A lysine projects from a helix of Protodermal factor 1, a flowering-plant protein, among small alanine and serine side chains, and an antibody Fv was designed against this patch. All structures were modeled, so every effect on binding described here is a prediction rather than a measurement.

Target: MGSVGLVGTLGGAFGVASVPGFGANISLQQALSNTRTDGLGELYREGTASLLNSMVNKRFPFTTKQVRDRFAAALSSNKAAAAQAHLFKLANEGKLKPRA

Starting antibody, with each chain numbered sequentially: VH: EVQLQESGPSLVKPSQTLSLTCSVTGDSITSSWWSWIRKFPGNKLEYMGYIEASGSVYYHPSLKSRISITRDTSKNQHYLQLSSVTTEDTATYYCANVFGEYWGEGTLVTVSA VL: DIVLTQSPATLSVTPGDSVSLSCRASQSLIGGLHWYQQKSHESPRLLIKYMSLRDSGIPSRFSGSGSGTDFTLSINSVETEDFGMYFCQQDVSDDTTFGGGTKLEIK

Computed backbone of the complex, before any changes:
């Protein structure tokens, strides 16, 4: 289950042609382990975690489609990325209400 | 609990530099992003800029020639400087985390000859 | 610049009334619309984040809705403590902006 989620690329998983700030399209493992503290770095880390969580937890606060859509929208600016990453982090840490 | 408190002079003369301190307790300023917002007479809010956890800054374009946001991580404080002030800079100044979850009490700064 | 236009500018109600406050954006917002309350002599208080998520400790009588360019803050059964200013804010761009506010006042 978890090993399947770590094989693909960030761009492929989220359906985007390229990912700002990382040069070539990086792997999901690289996204999860990145140490950047800017908005894009946090978004890639927390967004990848949320994508994986949404695939294995039916009650995760966001569906897989919602995670992808919100991730793509947040690439519009560094602050938008930081804000969305913050929301994903709350979800990943179990601090948002699960879905019914 | 995260708490923020603004401090600095309440009266500044035109052409001087307005300088404010935001003191943060309950969290490290290197763990979050921190912003400055001001409210003008008449209830208009203006977002001034922010400092990232890394120390990188963003300034609203309308202020970019006059604003500086800095920090001292050993004191857990961040600072606002606004140069060449005019009476139009009279406002209540707030510091907050970038997500708006925590705000200081605000400090009124009057710019008057 | 993304302009946020709030209406009405002032809303006079009796405690117990249910009300809706409008915020319209000059362009489509995807997920980055938030609502704040500010009472006299207080700092702004985050109510609703990301269009519809209540912040911690916010009473359930507050709710947010909307998408695209049209957003609404609803207050079911206004309480005396709810009177004050309400602002919407967008953060979908680095140039974060606030609406002009709606004053909720006692009739």
């Amino acid at each position: 289950m978890g090993s399947v989620g770590l094989v693909g690329t960030l761009g492929g998983a989220f359906g985007v042609a390229s990912v700002p700030g990382f040069g070539a399209n990086i792997s999901l493992q690289q996204a999860l382990s990145n140490t950047r503290t800017d908005g894009l770095g946090e978004l890639y880390r927390e967004g990848t975690a949320s994508l994986l969580n949404s695939m294995v937890n039916k009650r995760f606060p966001f569906t897989t489609k919602q995670v992808r859509d919100r991730f793509a929208a947040a690439l519009s600016s560094n602050k938008a990325a930081a804000a969305q990453a913050h929301l994903f982090k709350l979800a990943n840490e179990g601090k948002l209400k699960p879905r019914a | 609990e995260v708490q923020l408190q603004e401090s600095g002079p309440s009266l500044v003369k035109p052409s001087q530099t307005l300088s404010l301190t935001c003191s943060v307790t309950g969290d490290s300023i290197t763990s979050s992003w921190w912003s400055w917002i001001r409210k003008f007479p008449g209830n208009k809010l203006e977002y001034m800029g922010y400092i990232e956890a890394s120390g990188s800054v963003y300034y609203h374009p309308s202020l970019k020639s006059r604003i500086s946001i800095t920090r001292d991580t050993s004191k857990n404080q961040h600072y606002l400087q606004l140069s060449s002030v005019t009476t139009e800079d009279t406002a209540t100044y707030y510091c907050a985390n970038v997500f708006g979850e925590y705000w200081g009490e605000g400090t009124l700064v009057t710019v008057s000859a | 610049d993304i302009v946020l236009t709030q209406s009405p500018a002032t809303l006079s109600v009796t405690p117990g009334d249910s009300v809706s406050l409008s915020c319209r954006a000059s362009q489509s917002l995807i997920g980055g619309l938030h609502w704040y309350q500010q009472k006299s002599h207080e700092s702004p208080r985050l109510l609703i984040k990301y269009m519809s998520l209540r912040d911690s400790g916010i009473p359930s009588r507050f709710s947010g809705s909307g998408s695209g360019t049209d957003f609404t803050l609803s207050i079911n059964s206004v309480e005396t403590e709810d009177f004050g200013m309400y602002f919407c804010q967008q953060d979908v761009s680095d140039d974060t902006t606030f609406g002009g506010g709606t004053k909720l006042e006692i009739k």

The lysine, target K79, initially touched heavy Y47, Y50 and V98 and light D94 and T96. Nearby, heavy W33 covered target D38, G39 and A82, while light Y50 lay against target A83 and L87.

## Heavy Y50V

Heavy Y50V, in CDR-H2, was predicted to destabilize the complex greatly. The tyrosine had rested against target K79, and with valine no reliable binding arrangement emerged. A short, branched side chain probably could not replace the ring's broad contact with the lysine.

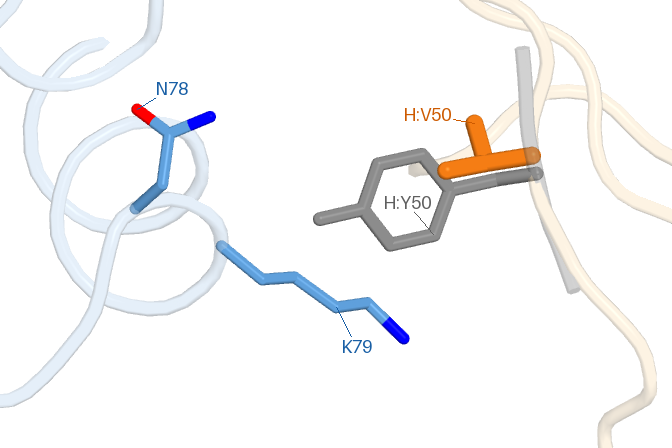
Heavy Y50V, laid onto the earlier design's pose near target N78 and K79, with the old side chain gray, the new one orange and target residues blue. Throughout, dashed lines are the polar contacts of just the one model drawn; a bond that most other predictions lack is treated as absent in the text.

## Light G31D

Light G31D, in CDR-L1, was computed to be strongly favorable. Glycine had made no consistent contact, whereas aspartate formed a salt bridge with target R70. This charge pairing apparently outweighed the loss of a hydrogen bond between heavy Y47 and target K79. The variant became the best design so far.

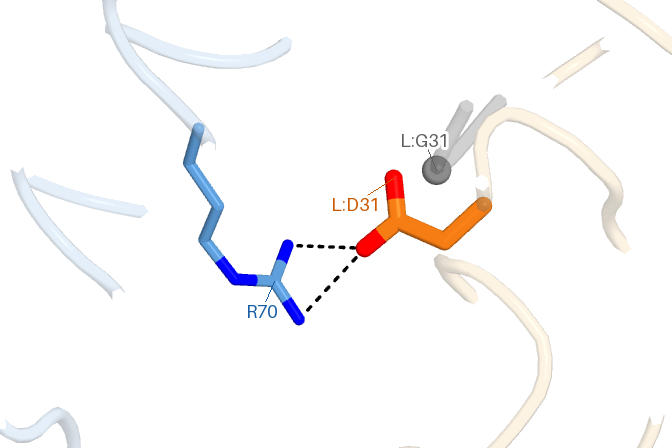
Light G31D beside target R70.

## Heavy F99Y

Heavy F99Y, in CDR-H3, left predicted stability essentially unchanged. Phenylalanine had touched target A82, A83 and H86, and tyrosine kept the latter two. Either ring seemed to suit this surface, and the substitution was not adopted here.

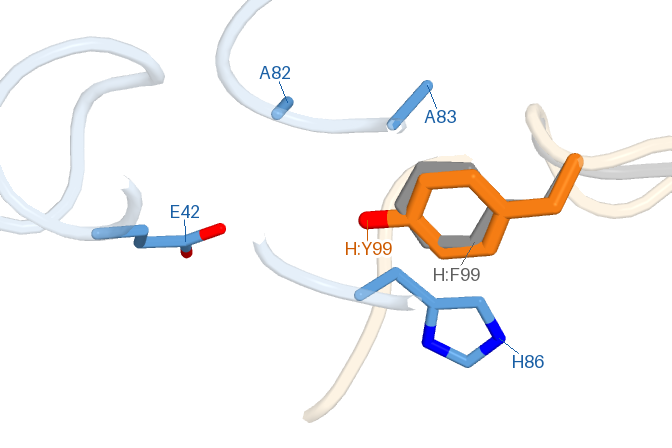
Heavy F99Y with target E42, A82, A83 and H86.

## Light Y50W

In CDR-L2, light Y50W was computed to be neutral. Tryptophan gave up the tyrosine's hydrogen bonds to the backbone of target A83 and Q84 but lay against both residues and L87, while heavy W33 lost contact with target N78. The larger ring may have compensated for the missing bonds. Tyrosine was retained.

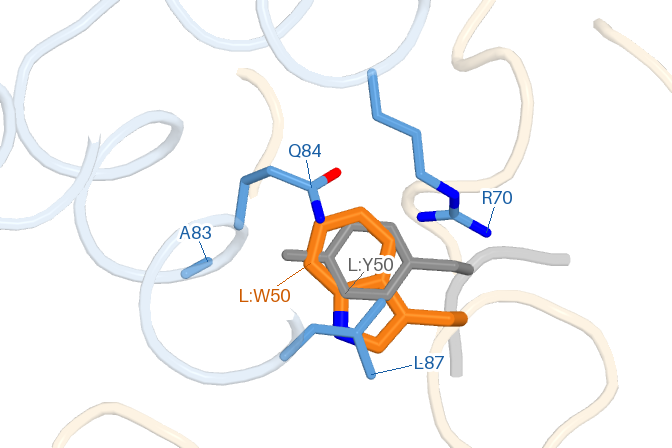
Light Y50W with target R70, A83, Q84 and L87.

## Heavy W33H

Heavy W33H, in CDR-H1, was computed to be highly unfavorable. Tryptophan had spanned target D38, G39, N78 and A82, and the histidine variant could not be placed with confidence. Its smaller, more polar ring probably covered too little of this surface.

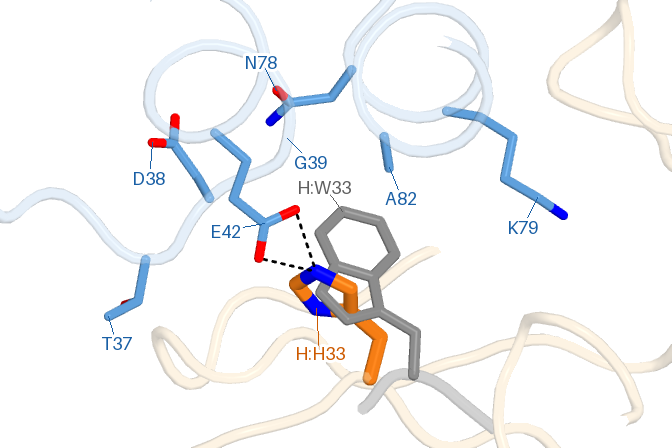
Heavy W33H with target T37, D38, G39, E42, N78, K79 and A82.

## Heavy W33F

Heavy W33F was predicted to destabilize the complex severely. Again, the tryptophan's contacts gave way to an uncertain binding arrangement. A hydrophobic ring was apparently insufficient, which suggested that the indole's size or shape mattered.

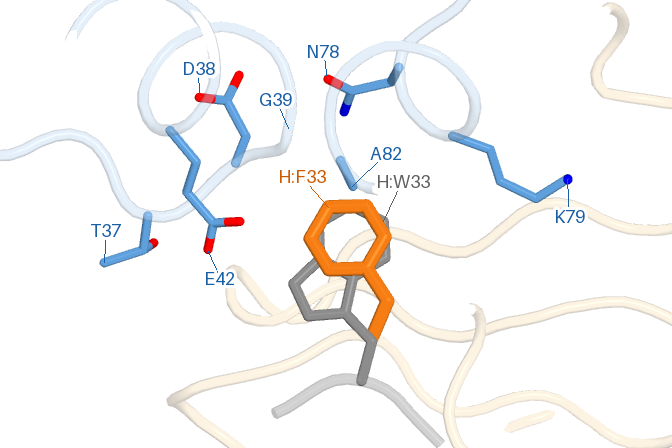
Heavy W33F with target T37, D38, G39, E42, N78, K79 and A82.

## Light S93H

Light S93H, in CDR-L3, was computed to be unfavorable. Both serine and histidine only grazed target S77, and heavy Y47 regained its hydrogen bond to target K79. The contacts did not explain the decline.

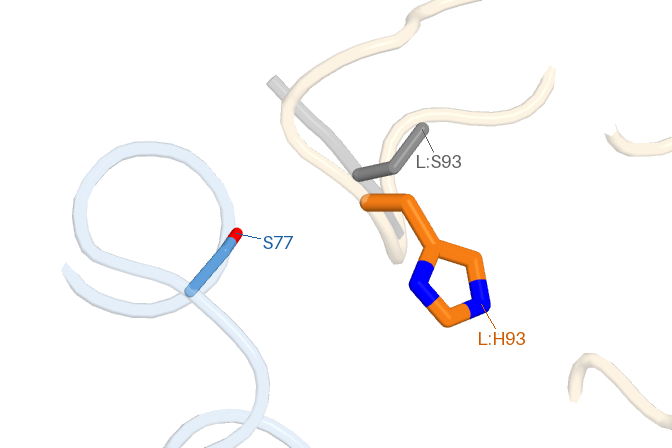
Light S93H beside target S77.

## Light D91V/S93A

Together, light D91V/S93A in CDR-L3 were predicted to destabilize the complex substantially. In the best design so far, light D91 formed a salt bridge with target K79; valine merely brushed K79 and A80. Alanine, like serine, hardly reached target S77, and heavy W33 lost contact with target N78. The missing charge pair was a likely cause, although the substitutions were not separated.

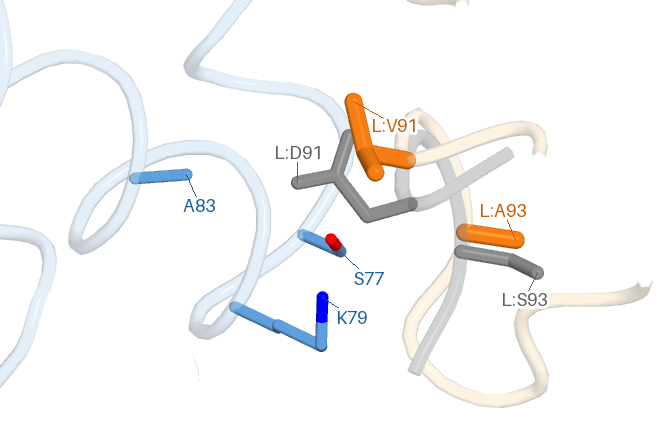
Light D91V/S93A with target S77, K79 and A83.

## Heavy E52S/light L53Y

Heavy E52S/light L53Y was computed to be strongly unfavorable. In CDR-H2, serine lost the glutamate's hydrogen bond to target N78, perhaps for lack of reach. In CDR-L2, tyrosine kept the leucine's contact with target F62 but exchanged target L87 for L96. Heavy W33 gained contact with target K79, while light D94 lost its hydrogen bond to that residue's backbone. Either substitution could have been responsible.

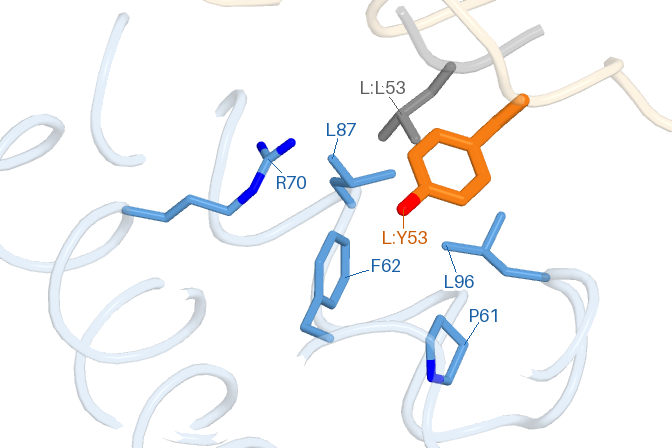
Light L53Y with target P61, F62, R70, L87 and L96.

## Light D91N

Light D91N was predicted to destabilize the complex. Asparagine resembles aspartate in size but lacks its charge, and the salt bridge gave way to marginal contact with target K79, A80 and A83. This single substitution supported the inference that the lysine needed an acidic partner here.

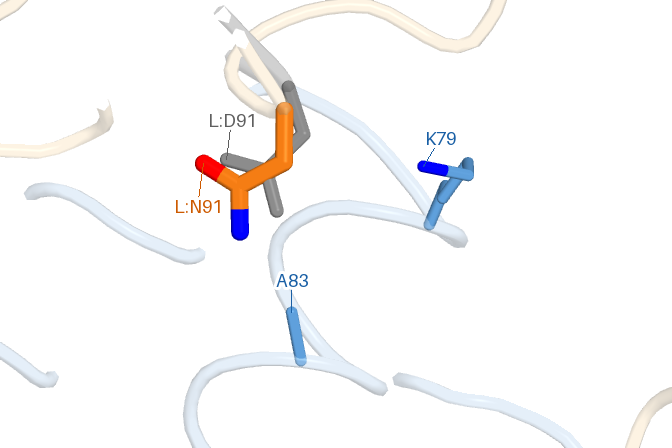
Light D91N with target K79 and A83.

## Heavy W33Y/light Y50F

The combination heavy W33Y/light Y50F was computed to be unfavorable. Heavy Y33 hydrogen-bonded to the backbone of target G39 and still touched A82, but lost D38 and N78. Light F50 lay against target A83, Q84 and L87, with no hydroxyl to make the former backbone bonds. Reduced coverage at heavy 33 fitted the earlier results, although either substitution might have contributed.

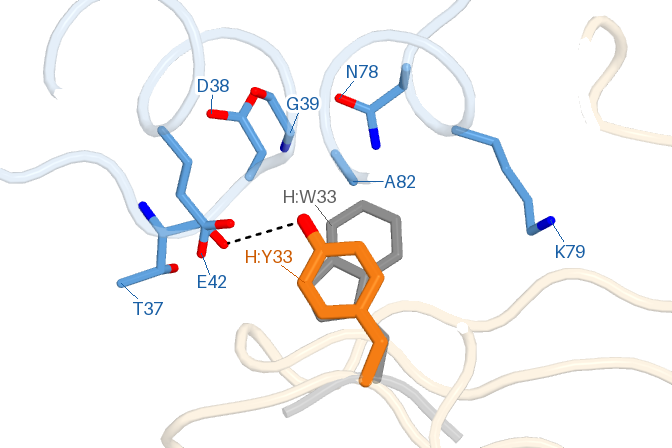
Heavy W33Y with target T37, D38, G39, E42, N78, K79 and A82.

## Light Q89R/D94W

A large destabilization was predicted for light Q89R/D94W, in CDR-L3. Glutamine had skimmed target K79, and aspartate had hydrogen-bonded to its backbone; the variant had no dependable placement. Added positive charge near the lysine, a bulky replacement for its acidic neighbor, or both may have disrupted the fit.

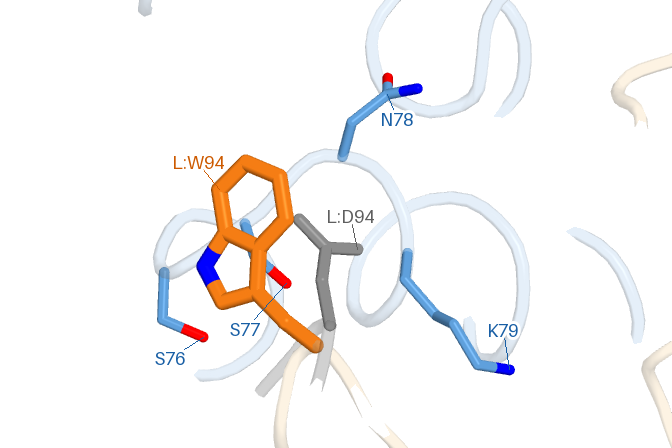
Light D94W with target S76, S77, N78 and K79.

## Heavy S32D

Heavy S32D, in CDR-H1, was computed to be unfavorable. Neither side chain touched the target consistently. Heavy Y47 recovered its hydrogen bond to target K79, but neighboring heavy W33 lost contact with target N78, so the effect may have been indirect.

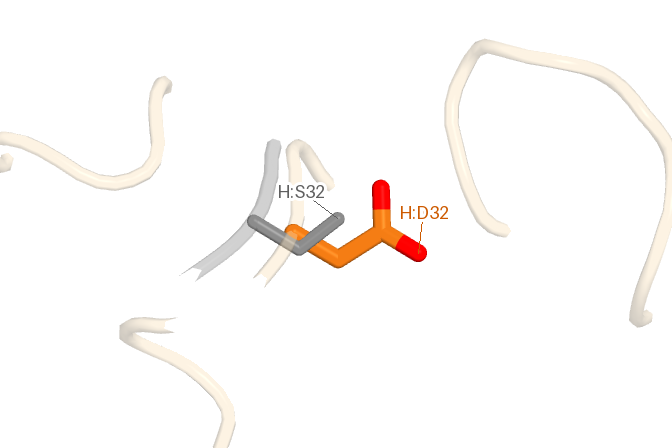
Heavy S32D, with no target residue close enough to be drawn.

## Heavy S54G/light M51G

Heavy S54G/light M51G was predicted to stabilize the complex. Heavy 54, in CDR-H2, only brushed target T37 before and after, and light 51, in CDR-L2, made no steady contact in either form. Elsewhere, heavy W33 gained contact and a hydrogen bond with target E42, and heavy Y50 gained a hydrogen bond to target N78. The glycines may have let the loops settle differently, though neither could be credited individually. Both were carried forward.

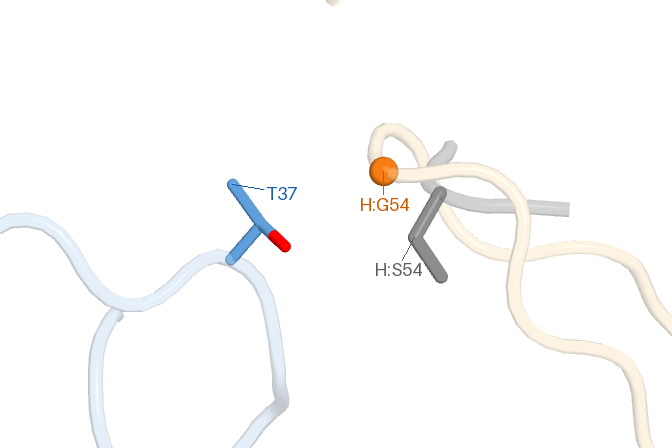
Heavy S54G beside target T37.

## Heavy F99Y/light G32L

Heavy F99Y/light G32L was computed to be favorable. Tyrosine again kept target A83 and H86 while losing A82. In CDR-L1, leucine made faint contact with target A73, S76 and A80, where glycine had made no steady contact. Light Y50 exchanged contact with target A83 for R70, and light D91 fitted more closely against target K79. Because F99Y had been neutral alone, leucine plausibly helped, but that comparison came from an earlier background. The variant became the best design so far.

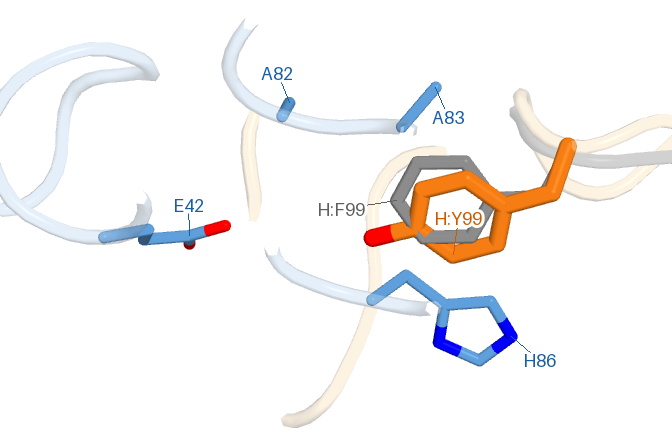
Heavy F99Y with target E42, A82, A83 and H86.

## Heavy W33R/Y50E

Heavy W33R/Y50E was predicted to destabilize the complex greatly. Arginine formed a salt bridge with target E42 and a hydrogen bond to the T37 backbone, while glutamate paired with target K79. However, both rings' broad contacts disappeared, as did contacts of heavy Y47 and V98 with target K79 and of heavy Y99 with target A83. The new charge pairs, even with some added light-chain contacts, apparently could not replace the aromatic surfaces.

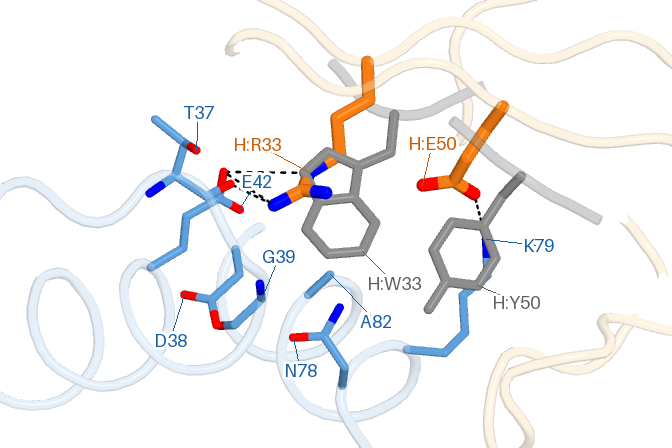
Heavy W33R/Y50E with target T37, D38, G39, E42, N78, K79 and A82.

## What the predictions favored

The best design overall carried heavy S54G/F99Y and light G31D/G32L/M51G, and was computed to be far more favorable than the starting antibody.

Final sequence: VH: EVQLQESGPSLVKPSQTLSLTCSVTGDSITSSWWSWIRKFPGNKLEYMGYIEAGGSVYYHPSLKSRISITRDTSKNQHYLQLSSVTTEDTATYYCANVYGEYWGEGTLVTVSA VL: DIVLTQSPATLSVTPGDSVSLSCRASQSLIDLLHWYQQKSHESPRLLIKYGSLRDSGIPSRFSGSGSGTDFTLSINSVETEDFGMYFCQQDVSDDTTFGGGTKLEIK

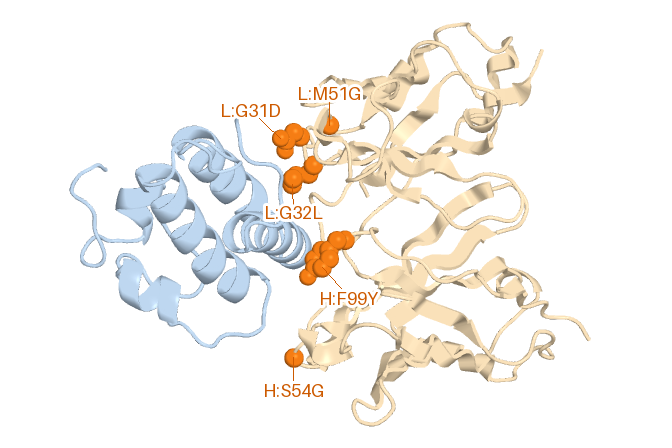
The final complex, with the target pale blue, the antibody pale orange and side chains that differ from the start as orange spheres.

The predictions favored surrounding target K79 with an acidic side chain at light 91, a backbone hydrogen bond from light D94, and contacts from heavy Y47, Y50 and V98. They favored tryptophan at heavy 33, spanning target D38, G39, E42, N78 and A82, with heavy Y50 and E52 hydrogen-bonding to target N78. Aspartate at light 31 gave a large predicted gain, although its salt bridge to target R70 was not among the final model's main contacts.

Along the helix bearing target A83, H86 and L87, the choice of ring was freer: phenylalanine or tyrosine served at heavy 99, and tyrosine or tryptophan at light 50. The glycines at heavy 54 and light 51 were favored as a pair, and light L32 together with heavy Y99. The predictions argued against shrinking heavy W33 or Y50, trading both rings for charges, neutralizing light D91, combining arginine and tryptophan beside target K79, or introducing light H93 or heavy D32.